# Substitutions in a minibinder against holo-[acyl-carrier-protein] synthase

The target was holo-[acyl-carrier-protein] synthase from Lactobacillales, and the starting design was a 92-residue minibinder. All structures and effects on binding came from computation, with nothing measured experimentally.

Target sequence: MILGHGVDVQSITAVAKVVERQARFPATILTTAEMALYDRKRGKHQNEFLTGRFSAKEAFSKAIGTGMSQGLGWHDLEIVTGESGEPVFVKYPNQEEIRVHVSISHSADTVFTSVILEREDER

Starting design: GAKDIELSVPLNVPAYYDVNVTLDELKEVIDRNFGKPELLSHHRQVNKERGFISDPLVYEKPDGKLLFAIAWFDRKDFSIVESVFLTASDRN

Predicted complex (target, then binder):
Amino acid sequence: MILGHGVDVQSITAVAKVVERQARFPATILTTAEMALYDRKRGKHQNEFLTGRFSAKEAFSKAIGTGMSQGLGWHDLEIVTGESGEPVFVKYPNQEEIRVHVSISHSADTVFTSVILEREDER
Amino acid sequence: GAKDIELSVPLNVPAYYDVNVTLDELKEVIDRNFGKPELLSHHRQVNKERGFISDPLVYEKPDGKLLFAIAWFDRKDFSIVESVFLTASDRN
Repeated sequence: MILGHGVDVQSITAVAKVVERQARFPATILTTAEMALYDRKRGKHQNEFLTGRFSAKEAFSKAIGTGMSQGLGWHDLEIVTGESGEPVFVKYPNQEEIRVHVSISHSADTVFTSVILEREDER
Repeated sequence: GAKDIELSVPLNVPAYYDVNVTLDELKEVIDRNFGKPELLSHHRQVNKERGFISDPLVYEKPDGKLLFAIAWFDRKDFSIVESVFLTASDRN
């Protein structure tokens, strides 16, 4: 059963400009593990990574809904790169009850993200 | 002052402002600029490694759109929000 769906659209250069003015932006959004991946990237790939993770976490917030947003923090969400290079949420609330599906795409300066929350079957 | 702060956030375009106000004053600034949006959540974060405090906030505007915000506190006075990041987004 689909419990929620959220999408988000974000500009890579607009986020990069925020980072230029507020150097704490990446560490505010990214967990320690995500920061390690971010720090290994360079130039536009670094900006794409940050924007993608930021956008995916916003899409998650929209998918979980207003009644469940109860102080959800950026570091309560963590996304890793799976074996095929795909983004995978590995830290999020209610993991025994919810399975998360995420897609991150980008074109030129735009990142598009989609998050689907699916009810985890009782086992 | 808080009374003179103007915020403008086009849909899906992030914005960043130096504000230097208390949280109560930030509420007044947000209310004036966005039509008294409903605060849905906030979550104060302490980044011990890098020595700062932030507070992500989510509001619902009267038109049903969401306003995502991050408040960064002044390092010398944690009662002061020095700056804010804002994005406006469709609910879905």

The binder laid five strands across a largely helical surface. Its Tyr16, Trp72 and Phe85 gathered around the target's Val18, Gln22 and Phe25, while its Phe52 covered target Arg24 and Ala27. Binder Ile70 touched target Thr28 and Trp74, and binder Phe68 rested against target Glu58, Ser61 and Lys62. This design served as the first lead.

## Step 1: Asn12Phe + Arg50Trp

The variant was expected to be a much weaker binder. In the binder's loops, Phe12 only grazed target Val9, and Trp50 packed on target Ala27 as arginine had. The larger rings found no new partners, but the contacts did not explain so large a drop.

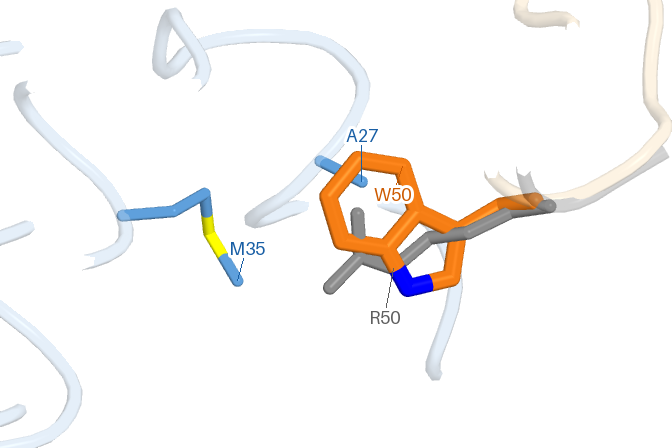
Arg50Trp beside target Ala27 and Met35, with the old side chain gray, the new one orange and target residues blue. Here and below, any dashes link polar atoms that lie close in one sampled model; the text follows the consensus of the predictions, so the two can differ.

## Step 2: Asp18Ser + Ser41Leu + Asp90Met

These substitutions were predicted to weaken binding sharply, and no reliable complex emerged. Binder Asp18 had formed a salt bridge with target Arg21, Asp90 had hydrogen-bonded through its backbone to target Lys62, and Ser41 had skimmed the target's 69–71 stretch. Removing two acids facing basic residues may have hurt.

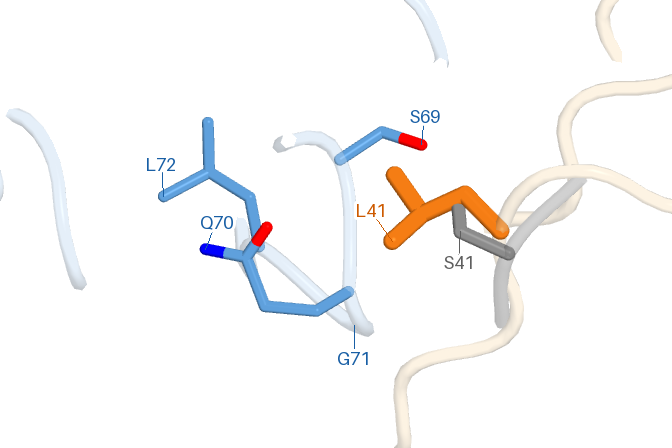
Ser41Leu near target Ser69, Gln70, Gly71 and Leu72, with the variant overlaid on the earlier pose.

## Step 3: Ser41Tyr + Asn47Arg + Phe68Leu

This combination underperformed the current lead in silico. On strand 2, Tyr41 gained packing on the target's 70–72 loop, and Arg47 gained hydrogen bonds to target Ala27, Leu30 and His75. On strand 4, however, Leu68 contacted target Phe54 and Trp74 instead of Glu58, Ser61 and Lys62. Losing the ring against that helix possibly outweighed the gains.

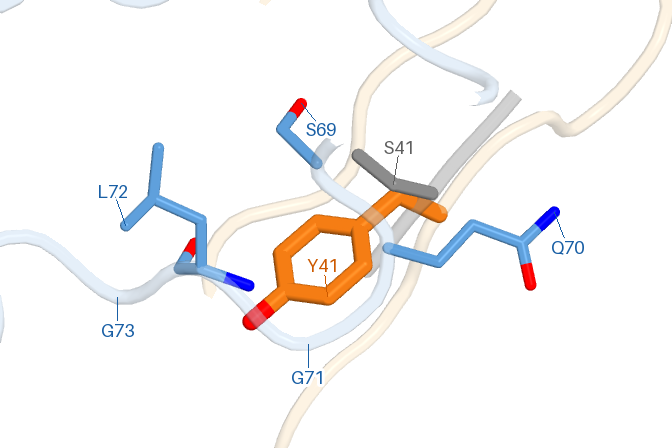
Ser41Tyr alongside target residues Ser69 through Gly73.

## Step 4: Leu40Thr + Gln45Asn + Phe52Gly

Shrinking these three side chains gave a poorer predicted binder. Gly52, on strand 3, abandoned target Arg24 and Ala27, Thr40 hardly reached target Thr66, and Asn45 lost glutamine's already faint contacts. A new salt bridge from binder Arg44 to target Asp76 apparently could not replace the packing.

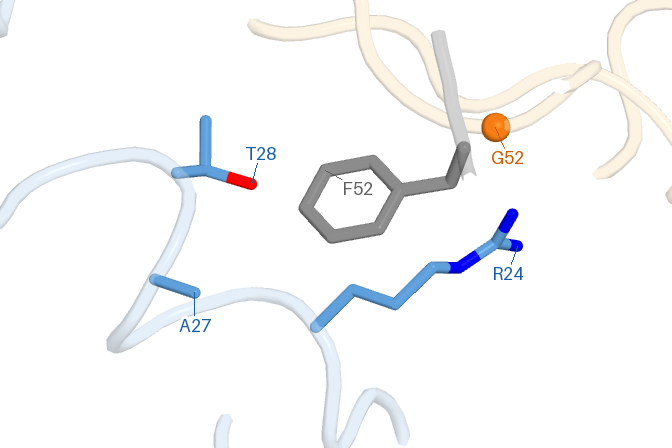
Phe52Gly opposite target Arg24, Ala27 and Thr28.

## Step 5: Glu49Lys + Trp72Tyr + Ser89Asp

Binding was predicted to diminish greatly, with no dependable placement on the target. Binder Trp72, on strand 4, had packed against target Gln22, Arg24, Phe25 and Thr28 and hydrogen-bonded to Thr28, a job tyrosine might not span. Ser89 had also hydrogen-bonded to target Lys62, whereas Glu49 had been marginal.

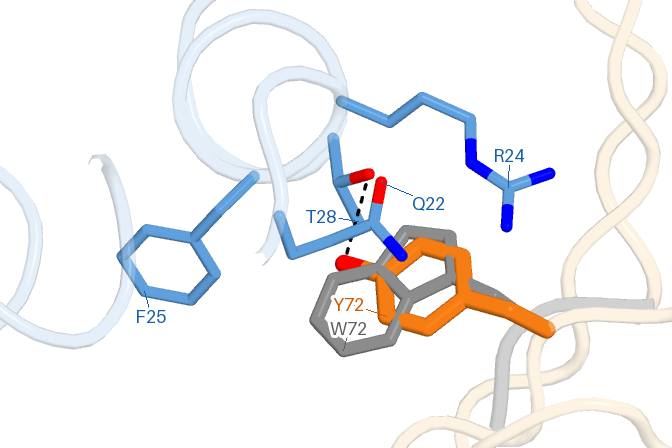
Trp72Tyr among target Gln22, Arg24, Phe25 and Thr28.

## Step 6: Gln45Lys + Phe52Ala

The pair was predicted to weaken binding. Lys45 found no lasting partner, and Ala52 merely brushed target Thr28. Although binder Arg50 gained hydrogen bonds to target Arg24 and Ala27, a methyl group seemed too small to replace the ring that had covered them.

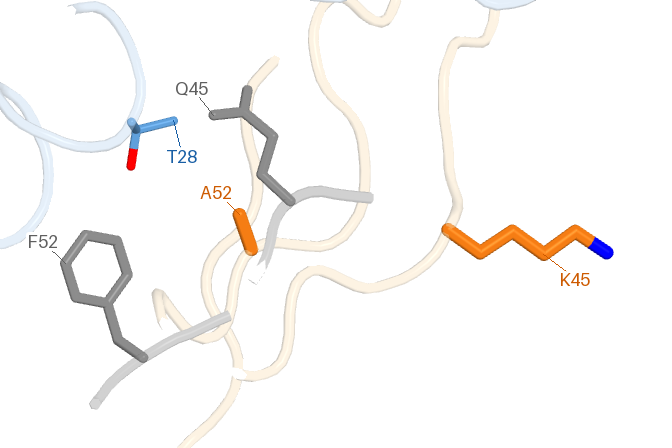
Phe52Ala and Gln45Lys near target Thr28, with the old binder overlaid on the new pose.

## Step 7: Tyr16Glu + Trp72Gln

The result was a far poorer predicted binder, whose position could not be modelled reliably. Two aromatics disappeared together: Tyr16 on strand 1, which had lain against target Val18, Arg21 and Gln22, and Trp72. Glutamine can donate a hydrogen bond, but it lacks the indole's broad surface for packing on target Phe25.

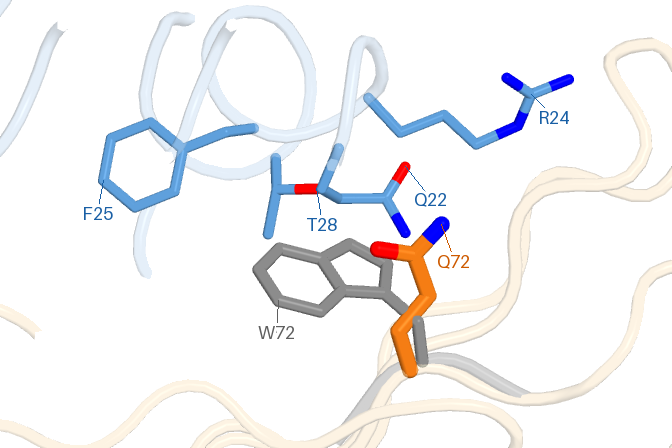
Trp72Gln near target Gln22, Arg24, Phe25 and Thr28, with the variant superposed on the earlier pose.

## Step 8: Leu40Lys + Phe52Tyr

This variant was expected to be a weaker binder. Tyr52 kept target Arg24 but lost Ala27, and Lys40 made only glancing contact with target Thr66, where leucine had packed. Both substitutions added polarity at packing contacts, and either could have been responsible.

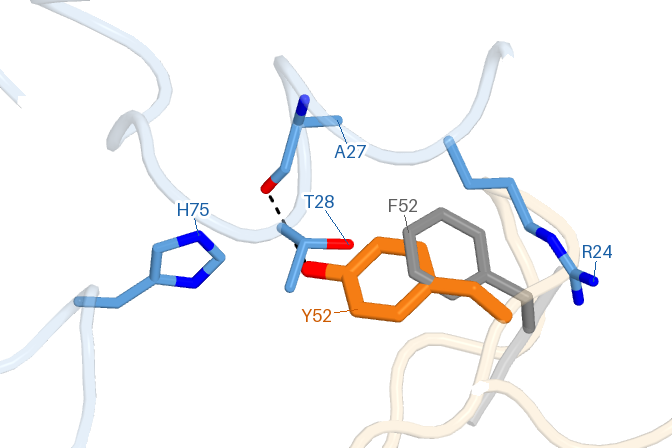
Phe52Tyr with target Arg24, Ala27, Thr28 and His75.

## Step 9: Arg50Val + Ser83Gln

In silico, the design underperformed by a wide margin. Val50 scarcely reached target Ala27. Gln83, on strand 5, preserved serine's hydrogen bond to target Gln22, but binder Tyr16 lost its bonds to target Arg21 and Gln22. The longer glutamine may have disturbed that shared network.

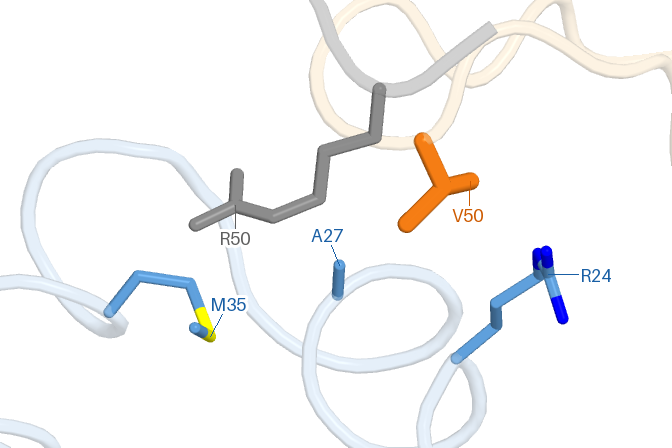
Arg50Val near target Arg24, Ala27 and Met35.

## Step 10: Leu40Tyr + Leu66Lys

These changes were predicted to diminish binding. Tyr40 gave up leucine's packing on target Thr66. Lys66, on strand 4, remained peripheral and brought a positive charge near target Lys62, a plausibly unfavorable pairing.

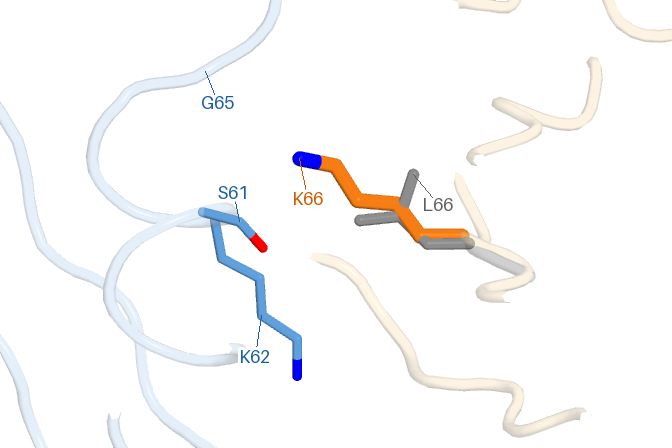
Leu66Lys beside target Ser61, Lys62 and Gly65.

## Step 11: Gln45Arg + Glu49Tyr + Leu66Glu

A much poorer predicted binder resulted. All three positions had been on the fringe, and none gained a firm contact. Elsewhere, binder Leu40, Arg50 and Phe68 lost packing on target Thr66, Ala27 and Lys62, respectively, suggesting an indirect loosening of the interface.

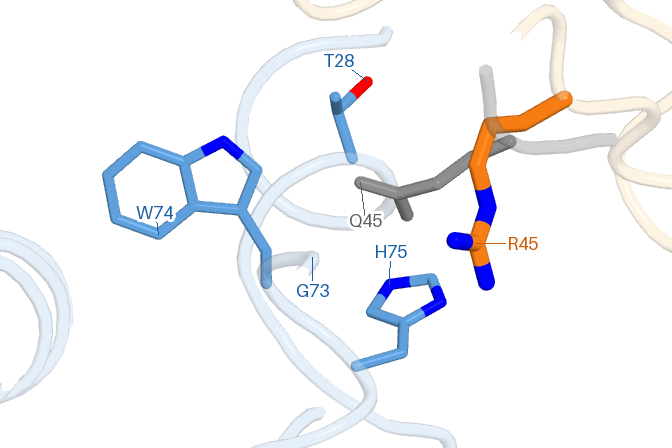
Gln45Arg near target Thr28, Gly73, Trp74 and His75.

## Step 12: Phe52Trp + Leu66Gln + Thr87Tyr

Predicted binding was essentially unchanged, and the starting design remained the current lead. On strand 5, Tyr87 traded a hydrogen bond to target Glu58 for one to Gln10 and packed on target Phe54 and Glu58. Gln66 bonded to the backbone of target Thr66, while Trp52 retained only target Arg24. Lost packing by binder Leu40 and Arg50 perhaps offset the gains.

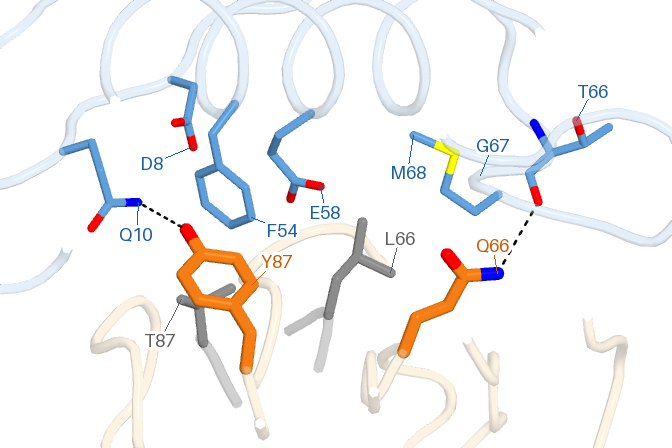
Thr87Tyr and Leu66Gln with target Asp8, Gln10, Phe54, Glu58 and Thr66 through Met68.

## Step 13: Tyr16Glu + Thr87Ser

The variant outperformed in silico and became the current lead. Glu16 kept tyrosine's packing on target Val18 and Gln22 and its backbone bond to Arg21, and added a salt bridge to that arginine, a natural partner for a carboxylate. Ser87 hydrogen-bonded to target Gln10 as well as Glu58. Binder Asn12 also gained a backbone bond with target Ser11, and Ile70 reached target Phe25.

The two substitutions could not be credited separately. Still, the tolerance of Glu16 here pointed to Trp72Gln as the likelier problem in step 7.

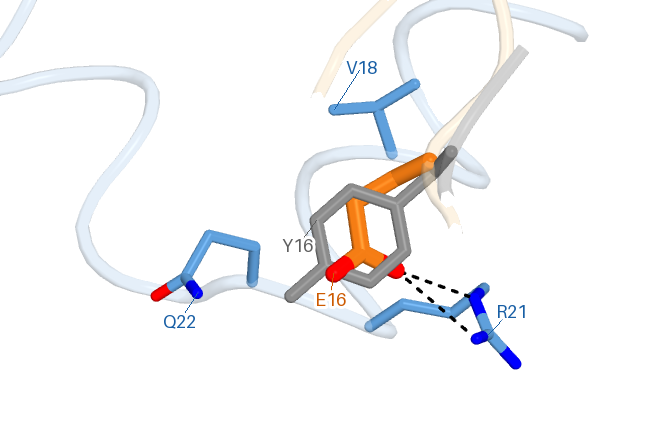
Tyr16Glu against target Val18, Arg21 and Gln22.

## Step 14: Pro56Glu + Ser89Trp

Relative to the new lead, this pair was predicted to weaken binding severely. Glu56, on strand 3, added hydrogen bonds to target Trp74. Trp89, on strand 5, replaced serine's bonds to target Asp8 and Lys62 with broad packing and a bond to Glu58. Meanwhile, binder Asn12 and Glu16 lost their backbone bonds to target Ser11 and Arg21. A bulky ring among polar residues may have shifted the binder.

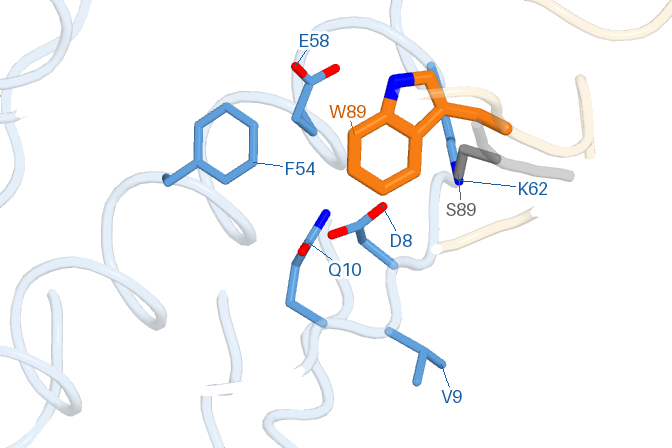
Ser89Trp amid target Asp8, Val9, Gln10, Phe54, Glu58 and Lys62.

## Step 15: Phe52Gln + Glu82Asn

This design was expected to be a far weaker binder and yielded no trustworthy complex. Binder Phe52 had packed on target Arg24, and Glu82, on strand 5, had formed a salt bridge with it. Removing both ring and countercharge probably left that arginine poorly accommodated.

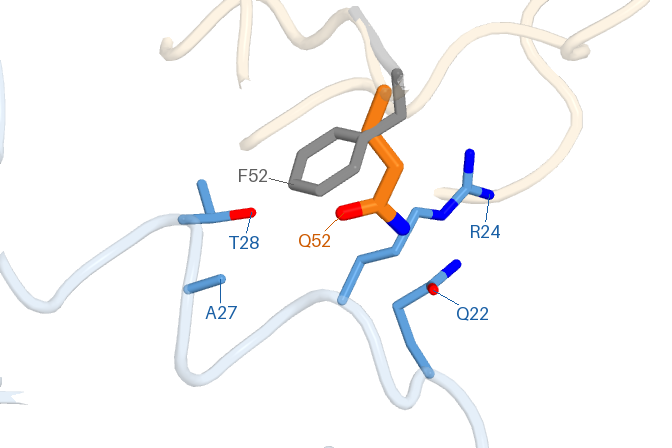
Phe52Gln near target Gln22, Arg24, Ala27 and Thr28, with the variant placed on the earlier pose.

## Step 16: Asn12Gly + Pro56Lys + Phe68Trp

Together these were predicted to boost binding, and the variant became the current lead. Gly12 lost packing on target Val9 but kept the backbone bond with Ser11. Lys56 still packed on target Trp74 and added a hydrogen bond to the backbone of Leu72, a suitable acceptor for its amine. Trp68 covered target Glu58, Ser61 and Lys62 as phenylalanine had, perhaps more fully. No variant separated these contributions.

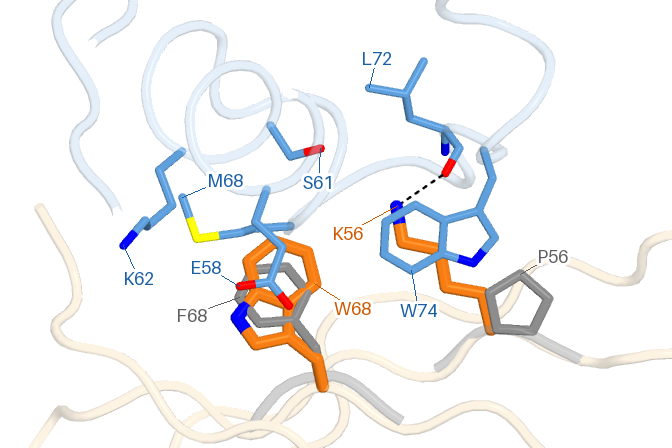
Phe68Trp and Pro56Lys with target Glu58, Ser61, Lys62, Met68, Leu72 and Trp74.

## What the predictions favor

The best design came from step 16 and carried Asn12Gly + Tyr16Glu + Pro56Lys + Phe68Trp + Thr87Ser. It was expected to be a much stronger binder than the start, and its interface was modelled with confidence.

Final design: GAKDIELSVPLGVPAEYDVNVTLDELKEVIDRNFGKPELLSHHRQVNKERGFISDKLVYEKPDGKLLWAIAWFDRKDFSIVESVFLSASDRN

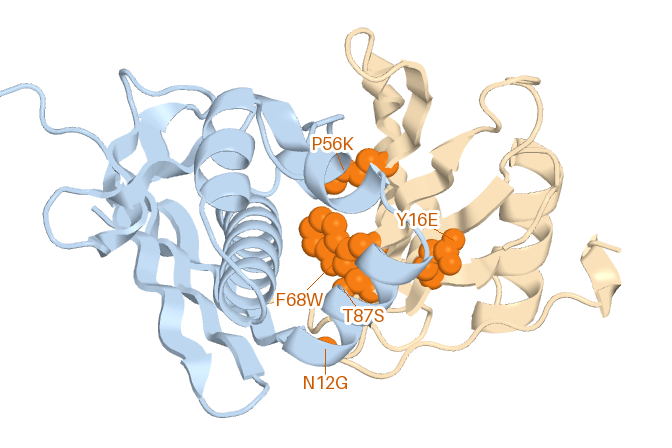
The final complex, with the target pale blue, the binder pale orange and side chains differing from the start as orange spheres.

Because substitutions always came in groups, these preferences were inferences. The predictions favored a nonpolar core, with binder Ile70, Trp72 and Phe85 around target Phe25, Phe52 over target Arg24 and Ala27, and a large aromatic at binder position 68 against the target's Glu58–Lys62 helix.

Around that core they favored acids at binder positions 16 and 18 for target Arg21, and at 82 for target Arg24. The best design also used small serines at 83 and 87 for target Gln22 and Gln10, lysine at 56 for the target's Leu72 backbone, and a backbone bond from position 12 to target Ser11.

The changes to avoid, by these predictions, were replacing binder Trp72, Arg50 or Ser89, putting a small or polar residue at 52, and removing the acids that faced the target's arginines. Extra contacts at the edges did not help when established packing or backbone bonds were lost.